Substitutions in a nanobody against barstar

The target is barstar from Pseudonocardiaceae, a member of the family of proteins that inhibit the ribonuclease barnase.

Target sequence: MPADDQVDAVVDEVKARGAFPHVLDGSQVRDKVGALEAISAALSFPDYFGGNLDALYDCLRDLSWLQAGEHVLIWVGAEGLRAADPKAFSAIEGTLRDACEAANVARPLSVVFTD

Starting nanobody (VHH): EVQLLESGGGEVQPGGSLRLSCAASGFTFSSYTMSWYRQAPGKQREWVSTILRGGSTSYAESVKGRFTISRDNAKNTLYLQMSSLRAEDTAVYYCAASLPQIFGPRGYSESWMDYWGQGTLVTVKP

Here is the predicted structure of the unmutated complex.
Amino acid sequence: MPADDQVDAVVDEVKARGAFPHVLDGSQVRDKVGALEAISAALSFPDYFGGNLDALYDCLRDLSWLQAGEHVLIWVGAEGLRAADPKAFSAIEGTLRDACEAANVARPLSVVFTD
Amino acid sequence: EVQLLESGGGEVQPGGSLRLSCAASGFTFSSYTMSWYRQAPGKQREWVSTILRGGSTSYAESVKGRFTISRDNAKNTLYLQMSSLRAEDTAVYYCAASLPQIFGPRGYSESWMDYWGQGTLVTVKP
């Protein structure tokens, strides 16, 4: 199965439910710093982003620079980070999950991991 | 042919416990996110709990602390241990599978699910 077809299907589903897709190309993400930079780029974090897990959590709960509505972070190739740096992956996943669960009424965030 | 077959439902008194099982076949169980949903009479189906292929779990607020989701990849079986049951837990419980690993307050939409079981009825007597 071509990976690009899977990503396209996920993006189409996100758009069909009226949400805003944000694709993170995980193909070159191998450590925590790279993951934080990739997430920041995918969600257009402001210049004050501090580049650490606490800053990530705060930005993920804010999202005020984005349009109102549901946002979906689509992390393509997330297994690459899990394999290269499982501790970083666990920490990033936990931060993403905590932020999604903290609820943002105006800009709810969901996360999809794809191959 | 993909099959998800729920079992373990029944009648129980308030405060009681039940363990639901979902036997899976026809797909690579260990690669899928597995979820429980429920539908009370006259209500829309609602998400209950999810377990990712890596074992991370999430729960609807209404069941946190009372329900425990688990999976046994060797037996291709998903479980829901329910305790401290209340009348409002009365519903048909469905297991579901999705290939995308998804989470978030609106990421548990039924539209992500690739496969559904037929459901098992849980009745908590008033």
């Amino acid at each position: 199965m071509p990976a690009d077809d899977q990503v396209d299907a996920v993006v189409d589903e996100v758009k069909a439910r009226g949400a805003f897709p944000h694709v993170l190309d995980g193909s070159q993400v191998r450590d925590k710093v790279g993951a934080l930079e990739a997430i920041s780029a995918a969600l257009s974090f402001p210049d004050y982003f501090g580049g650490n897990l606490d800053a990530l959590y705060d930005c993920l709960r804010d999202l005020s620079w984005l349009q109102a509505g549901e946002h979906v972070l689509i992390w393509v190739g997330a297994e690459g980070l899990r394999a290269a740096d499982p501790k970083a992956f666990s920490a990033i996943e936990g931060t993403l999950r905590d932020a999604c669960e903290a609820a943002n009424v105006a800009r709810p965030l969901s996360v999809v991991f794809t191959d | 042919e993909v099959q998800l077959l729920e079992s373990g439902g029944g009648e129980v008194q308030p405060g009681g416990s039940l363990r639901l099982s979902c036997a899976a076949s026809g797909f690579t169980f260990s690669s899928y996110t597995m979820s429980w949903y429920r539908q009370a009479p006259g209500k829309q189906r609602e998400w209950v709990s999810t377990i990712l292929r890596g074992g991370s779990t999430s729960y609807a607020e209404s069941v946190k602390g009372r329900f425990t989701i688990s999976r046994d990849n060797a037996k291709n079986t998903l479980y829901l241990q329910m305790s401290s049951l209340r009348a409002e837990d009365t519903a048909v419980y469905y297991c579901a599978a999705s290939l995308p690993q998804i989470f978030g307050p609106r990421g548990y939409s039924e539209s992500w699910m690739d496969y559904w079981g037929q459901g098992t009825l849980v009745t908590v007597k008033p």

The site is barstar's last strand, around S110 to F113, and the neighbouring helices. In the nanobody's CDR3 loop, Q101 and F103 form backbone hydrogen bonds with target F113 and V111, respectively. Residues are numbered sequentially along each chain, not by an antibody scheme. All structures and effects on binding are a prediction model's presumably reasonable guesses, not measurements. Each variant is compared with its parent, the best design up to that point.

1. Does S56W/P100V/I102Y weaken the interaction? No, it is predicted to tighten, and this variant becomes the parent. W56 in CDR2 rests against target R97, and V100 against target Q6, where the old residues only grazed barstar. Position 102 trades packing on target V112 for packing and a hydrogen bond at S110. The pose shifts, and binder R53 loses its salt bridge to target D115. Any of the three substitutions could contribute.

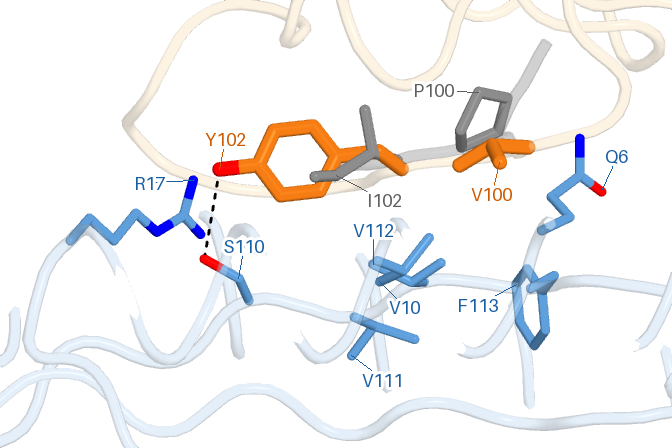
P100V/I102Y near target Q6, S110 and V112, with old side chains gray, new ones orange and target residues blue. The close-ups each come from a single predicted structure, whose polar contacts are dashed; the text goes by what most predictions agree on, which may be fewer bonds.

2. Is F103V likely to strengthen binding? No, it is predicted to weaken it greatly. The phenylalanine contacts target E93, R97, C100, V111 and F113, whereas the valine variant has no reliable pose. Valine is probably too short to span helix and strand.

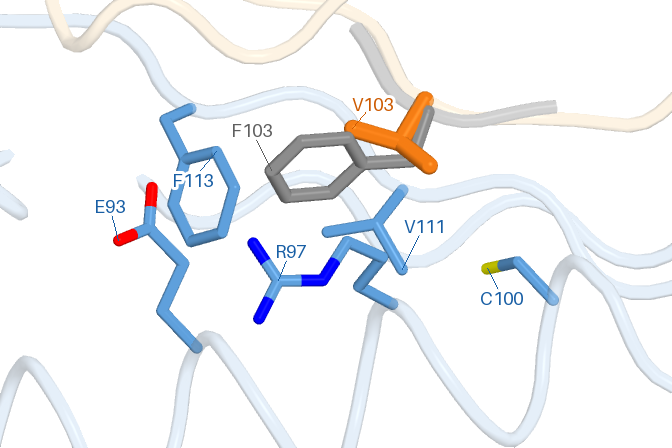
F103V beside target E93, R97, C100, V111 and F113.

3. What's S109P likely to do to binding? Enhance it, the model predicts, so it is carried forward. Proline gives up serine's hydrogen bond to target E13 but still lies against that residue. The contacts hardly explain the gain; proline may stiffen CDR3 in a suitable shape.

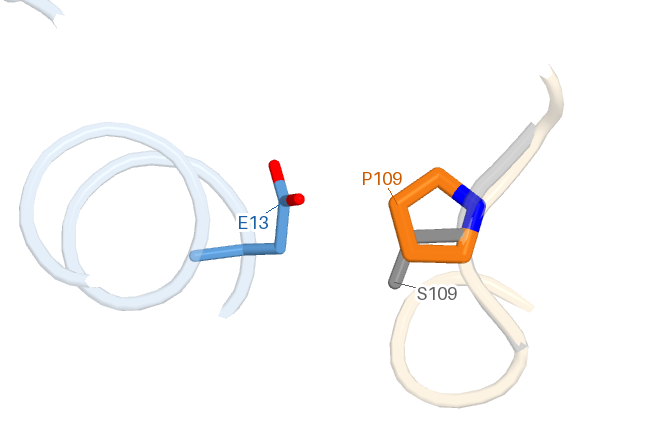
S109P beside target E13.

4. Is the F103K variant predicted to bind more strongly? No, far more weakly, and it cannot be placed with confidence. A flexible, charged lysine presumably makes a poor replacement for a ring lying against target C100, F113 and the positively charged R97.

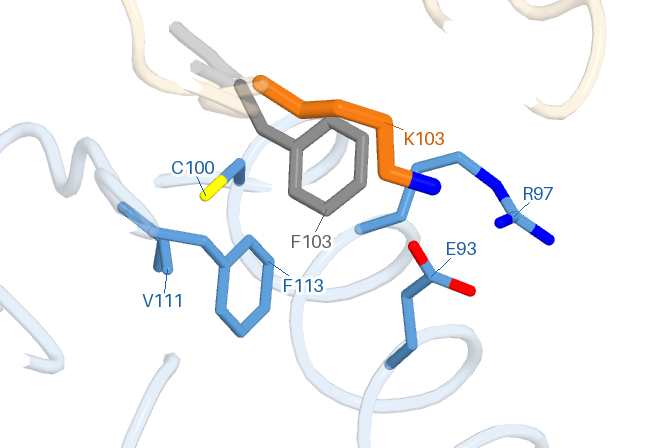
F103K laid onto the parent's pose, near target R97, C100 and F113.

5. Say we put T57D into the binder: gain, loss or no real change? No real change is predicted, and the parent stays. Neither side chain at this CDR2 position makes lasting contact with barstar.

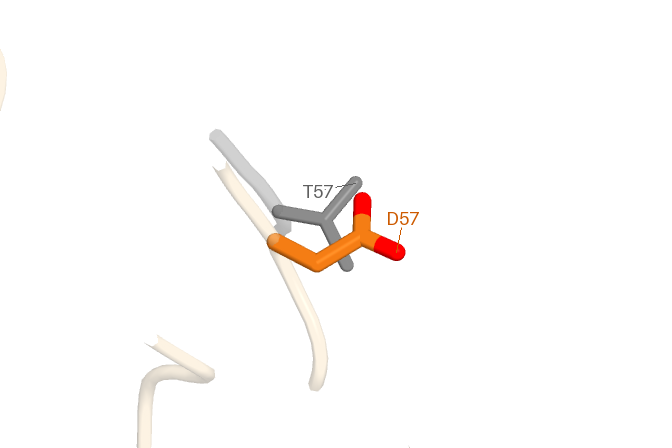
T57D, with no target residue close enough to draw.

6. Does R53I/W56G/F103V help or hurt? It hurts predicted binding badly, leaving no dependable pose. In the parent, R53 forms a salt bridge with target E79, while W56 and F103 both lean on target R97. All three side chains are replaced, though F103V alone is already very damaging in variant 2.

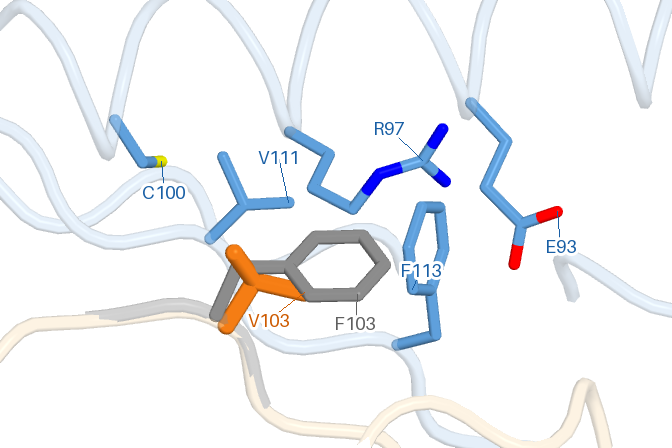
F103V laid onto the parent's pose, near target E93, R97 and C100.

7. Does R53D/Y102Q/R106D weaken the interaction? Yes, severely, in the model. D106 turns a like-charge encounter with target R17 into a salt bridge, but does the reverse at target E70. Q102 hydrogen-bonds to target R17 and packs against V112 instead of S110, while D53 loses the bridge to target E79. The added acids may suit this largely acidic site poorly, but their effects are not separated from that of Y102Q.

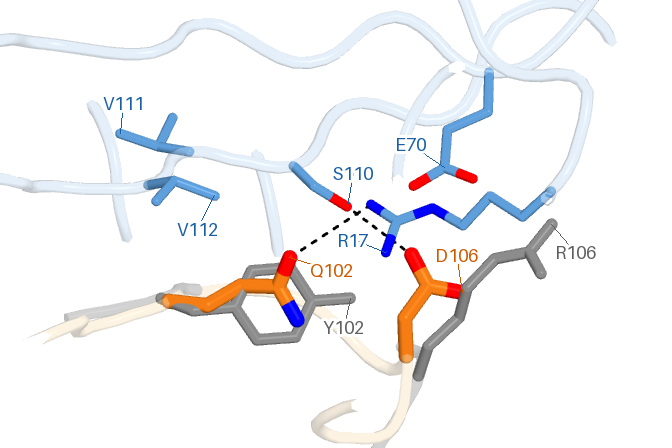
Y102Q/R106D near target R17, E70, S110 and V112.

8. Is P105L likely to strengthen binding? No, it is predicted to be neutral and is not kept. Proline only brushes target S110, whereas leucine reaches target E70 and P108. Binder Y102 gains a hydrogen bond to target R17, but binder R106 loses its salt bridge to E70, so the changes may cancel.

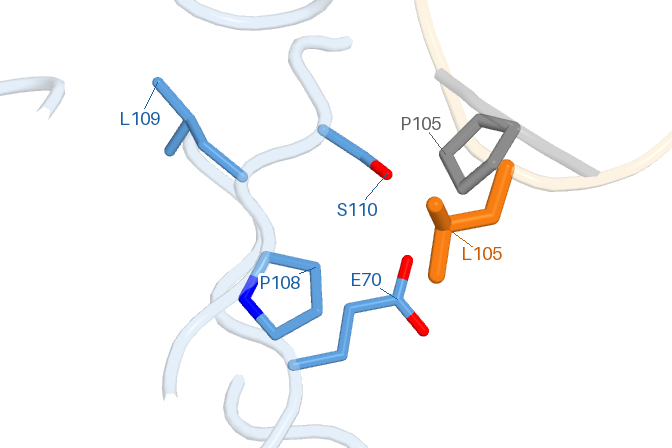
P105L near target E70, P108, L109 and S110.

9. What's R53I/F103V likely to do to binding? A sharp drop is expected. In a shifted pose, I53 touches target R82 but cannot form arginine's salt bridge to E79. V103 retains the backbone bond to target V111 and packing against R97 and C100, yet misses E93 and F113. Backbone pairing alone seems insufficient.

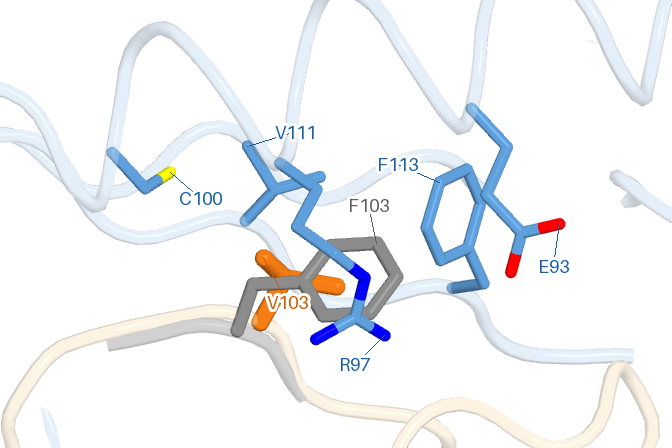
F103V among target E93, R97, C100, V111 and F113.

10. Is the S31D variant predicted to bind more strongly? No, it appears comparable, and the parent stays. This CDR1 position has no persistent target contact before or after, so the new charge presumably finds no partner.

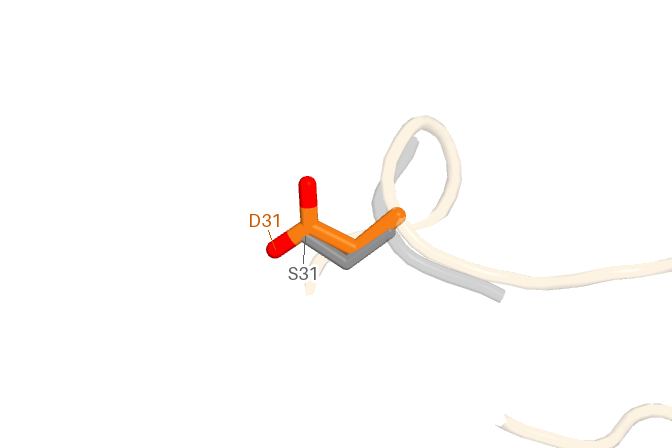
S31D, with no target residue near enough to show.

11. Say we introduce G104S/W112Y: gain, loss or no real change? A predicted gain, making this the new parent. S104 hydrogen-bonds to target S110, which glycine scarcely reached. Y112 keeps tryptophan's packing against target V10 and E13, loses that against V112, and adds a hydrogen bond to E13. As the pose shifts, binder Y102 bonds to target R17 and E70, and binder R53 switches from target E79 to D115. This richer polar network plausibly explains the pair's advantage.

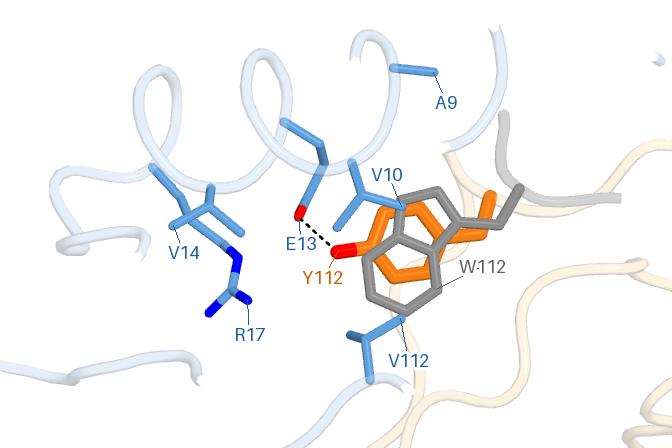
W112Y near target V10, E13, V14 and V112.

12. Does R53I/F103V/Y112W help or hurt? It is computed to hurt greatly. I53 loses the bridge to target D115, and V103 makes no lasting contact where phenylalanine met helix and strand. The binder shifts, taking residue 112 from target V10 and E13 to a patch including A3, V7 and V11. Those new contacts apparently do not compensate.

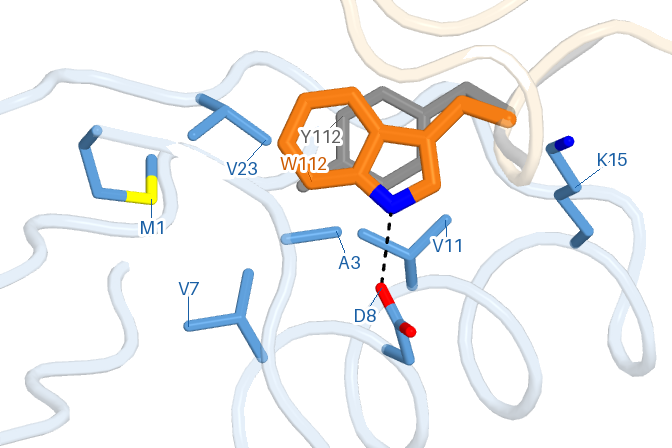
Y112W near target A3, V7, D8 and V11, with the parent laid onto the new pose.

13. Does R53I/Y112W weaken the interaction? Yes, the predicted loss is large even with binder F103 intact. W112 still covers target V10 and E13 but lacks tyrosine's hydrogen bond, and I53 loses the bridge to target D115. Binder Y102 also loses its bonds to target E70 and S110. Packing gained elsewhere seems a poor exchange for these polar contacts.

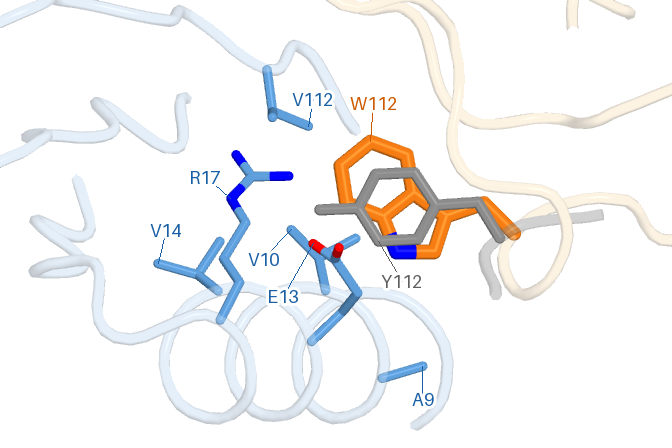
Y112W beside target V10, E13 and V112.

14. Is Y102I likely to strengthen binding? No, it is predicted to weaken it substantially. Isoleucine keeps the packing against target V112 but loses hydrogen bonds to R17, E70 and S110, and binder R53 parts from target D115. This single reversion isolates the tyrosine's value in this parent, probably a matter of both its reach and its hydroxyl.

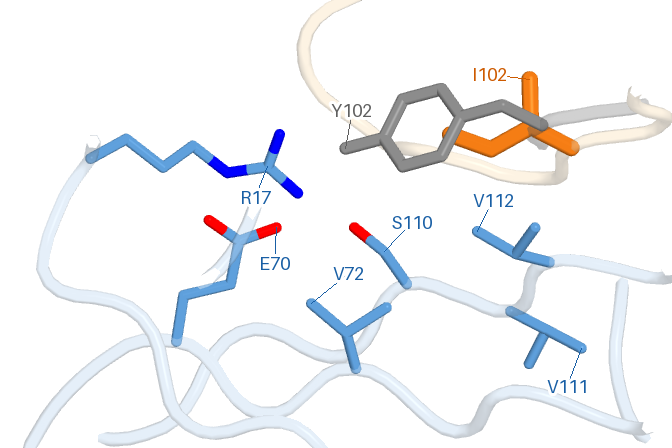
Y102I among target R17, E70, S110 and V112.

15. What's L99S/Y112V likely to do to binding? Diminish it greatly, by prediction. S99 gains a hydrogen bond to target Q6, which leucine only skimmed. However, the valine loses tyrosine's hold on target V10 and E13, and binder Y102 loses its bonds to target E70 and S110. Valine may be too small to reach the helix.

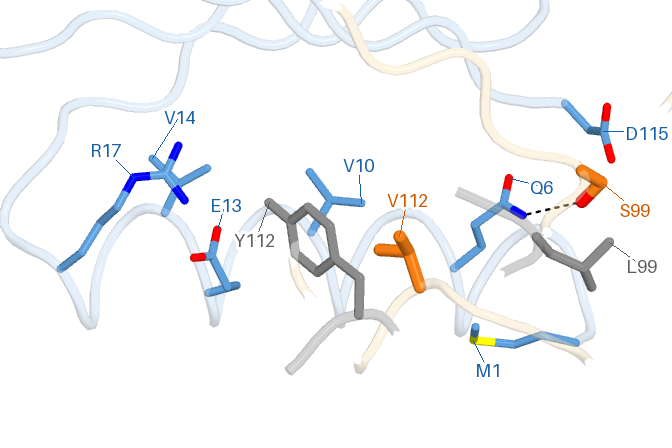
L99S/Y112V near target Q6, V10 and E13.

16. Is the P109L variant predicted to bind more strongly? No, much more weakly, with no trustworthy pose. Proline rests against target E13 and fares better than both serine and leucine, suggesting that its backbone constraint or compact shape matters more than hydrophobicity.

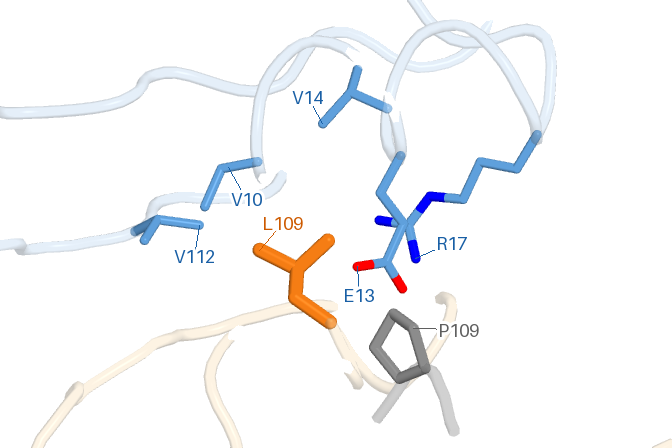
P109L near target V10, E13 and R17.

17. Say we make F103V/Y108P: gain, loss or no real change? A large predicted loss. Residue 103 leaves target R97, C100 and E101 for Q6 and V10, and its backbone bond moves from target V111 to F113, so the loop appears to slip along the strand. Binder residue 108 has no stable target contact either way, although proline could distort the loop.

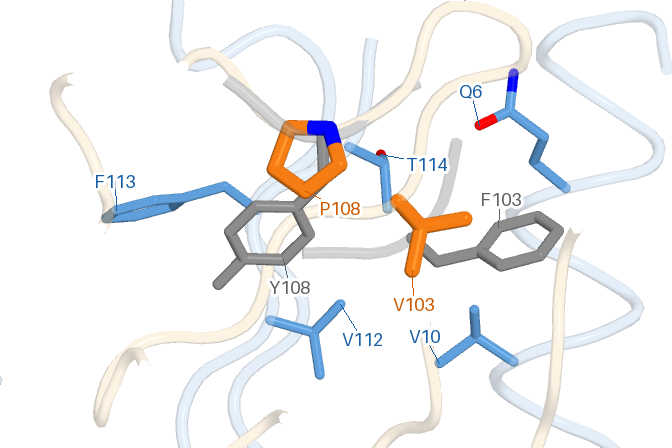
F103V/Y108P with target Q6, V10 and F113, the parent laid onto the new pose.

18. Does T57D/Y108P/Y112W help or hurt? It hurts modelled binding severely. D57 comes just within reach of target E101, binder residue 108 still has no steady partner, and W112 lacks tyrosine's hydrogen bond to target E13. Binder V100 also leaves target Q6, and binder P105 leaves target C100 and E101. CDR3 may be reshaped, but no single substitution can be blamed.

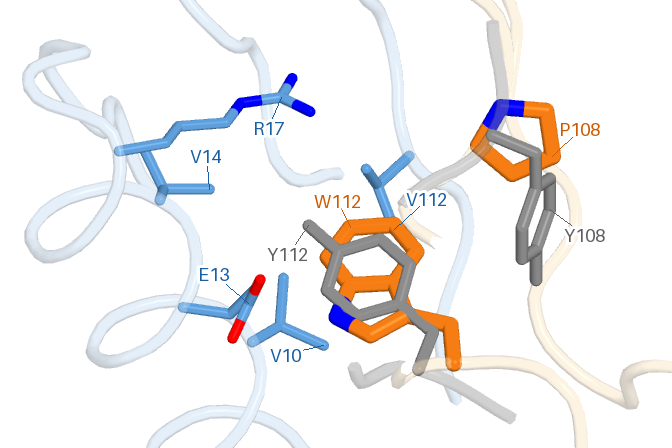
Y108P/Y112W with target V10, E13 and V112.

The best design overall is variant 11, carrying S56W/P100V/I102Y/G104S/S109P/W112Y. It is predicted to bind far better than the starting nanobody, with moderate confidence in the modelled interface.

Final sequence: EVQLLESGGGEVQPGGSLRLSCAASGFTFSSYTMSWYRQAPGKQREWVSTILRGGWTSYAESVKGRFTISRDNAKNTLYLQMSSLRAEDTAVYYCAASLVQYFSPRGYPESYMDYWGQGTLVTVKP

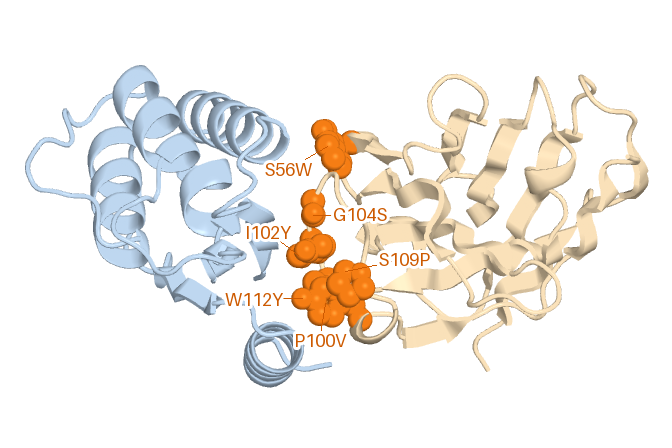
The final complex, with barstar pale blue, the nanobody pale orange and side chains that differ from the start as orange spheres.

What does this target want from a binder? The predictions favor a CDR3 that pairs with barstar's last strand through the backbone of binder residues 101 and 103. They favor phenylalanine at 103 against the helix bearing target R97 and C100, tyrosine at 102 for hydrogen bonds to target R17, E70 and S110, and proline at 109 beside target E13.

With support only from combined substitutions, they also favor binder Y112 against target V10 and E13, a small hydrogen-bonding serine at 104, a positive arginine at 53 near the target's acidic residues, and packing from binder W56 and V100. They disfavor valine or lysine at binder position 103, isoleucine at 102 and leucine at 109, as well as every tested combination that removes R53 or Y112 or introduces Y108P. S31D, T57D and P105L offer no predicted benefit.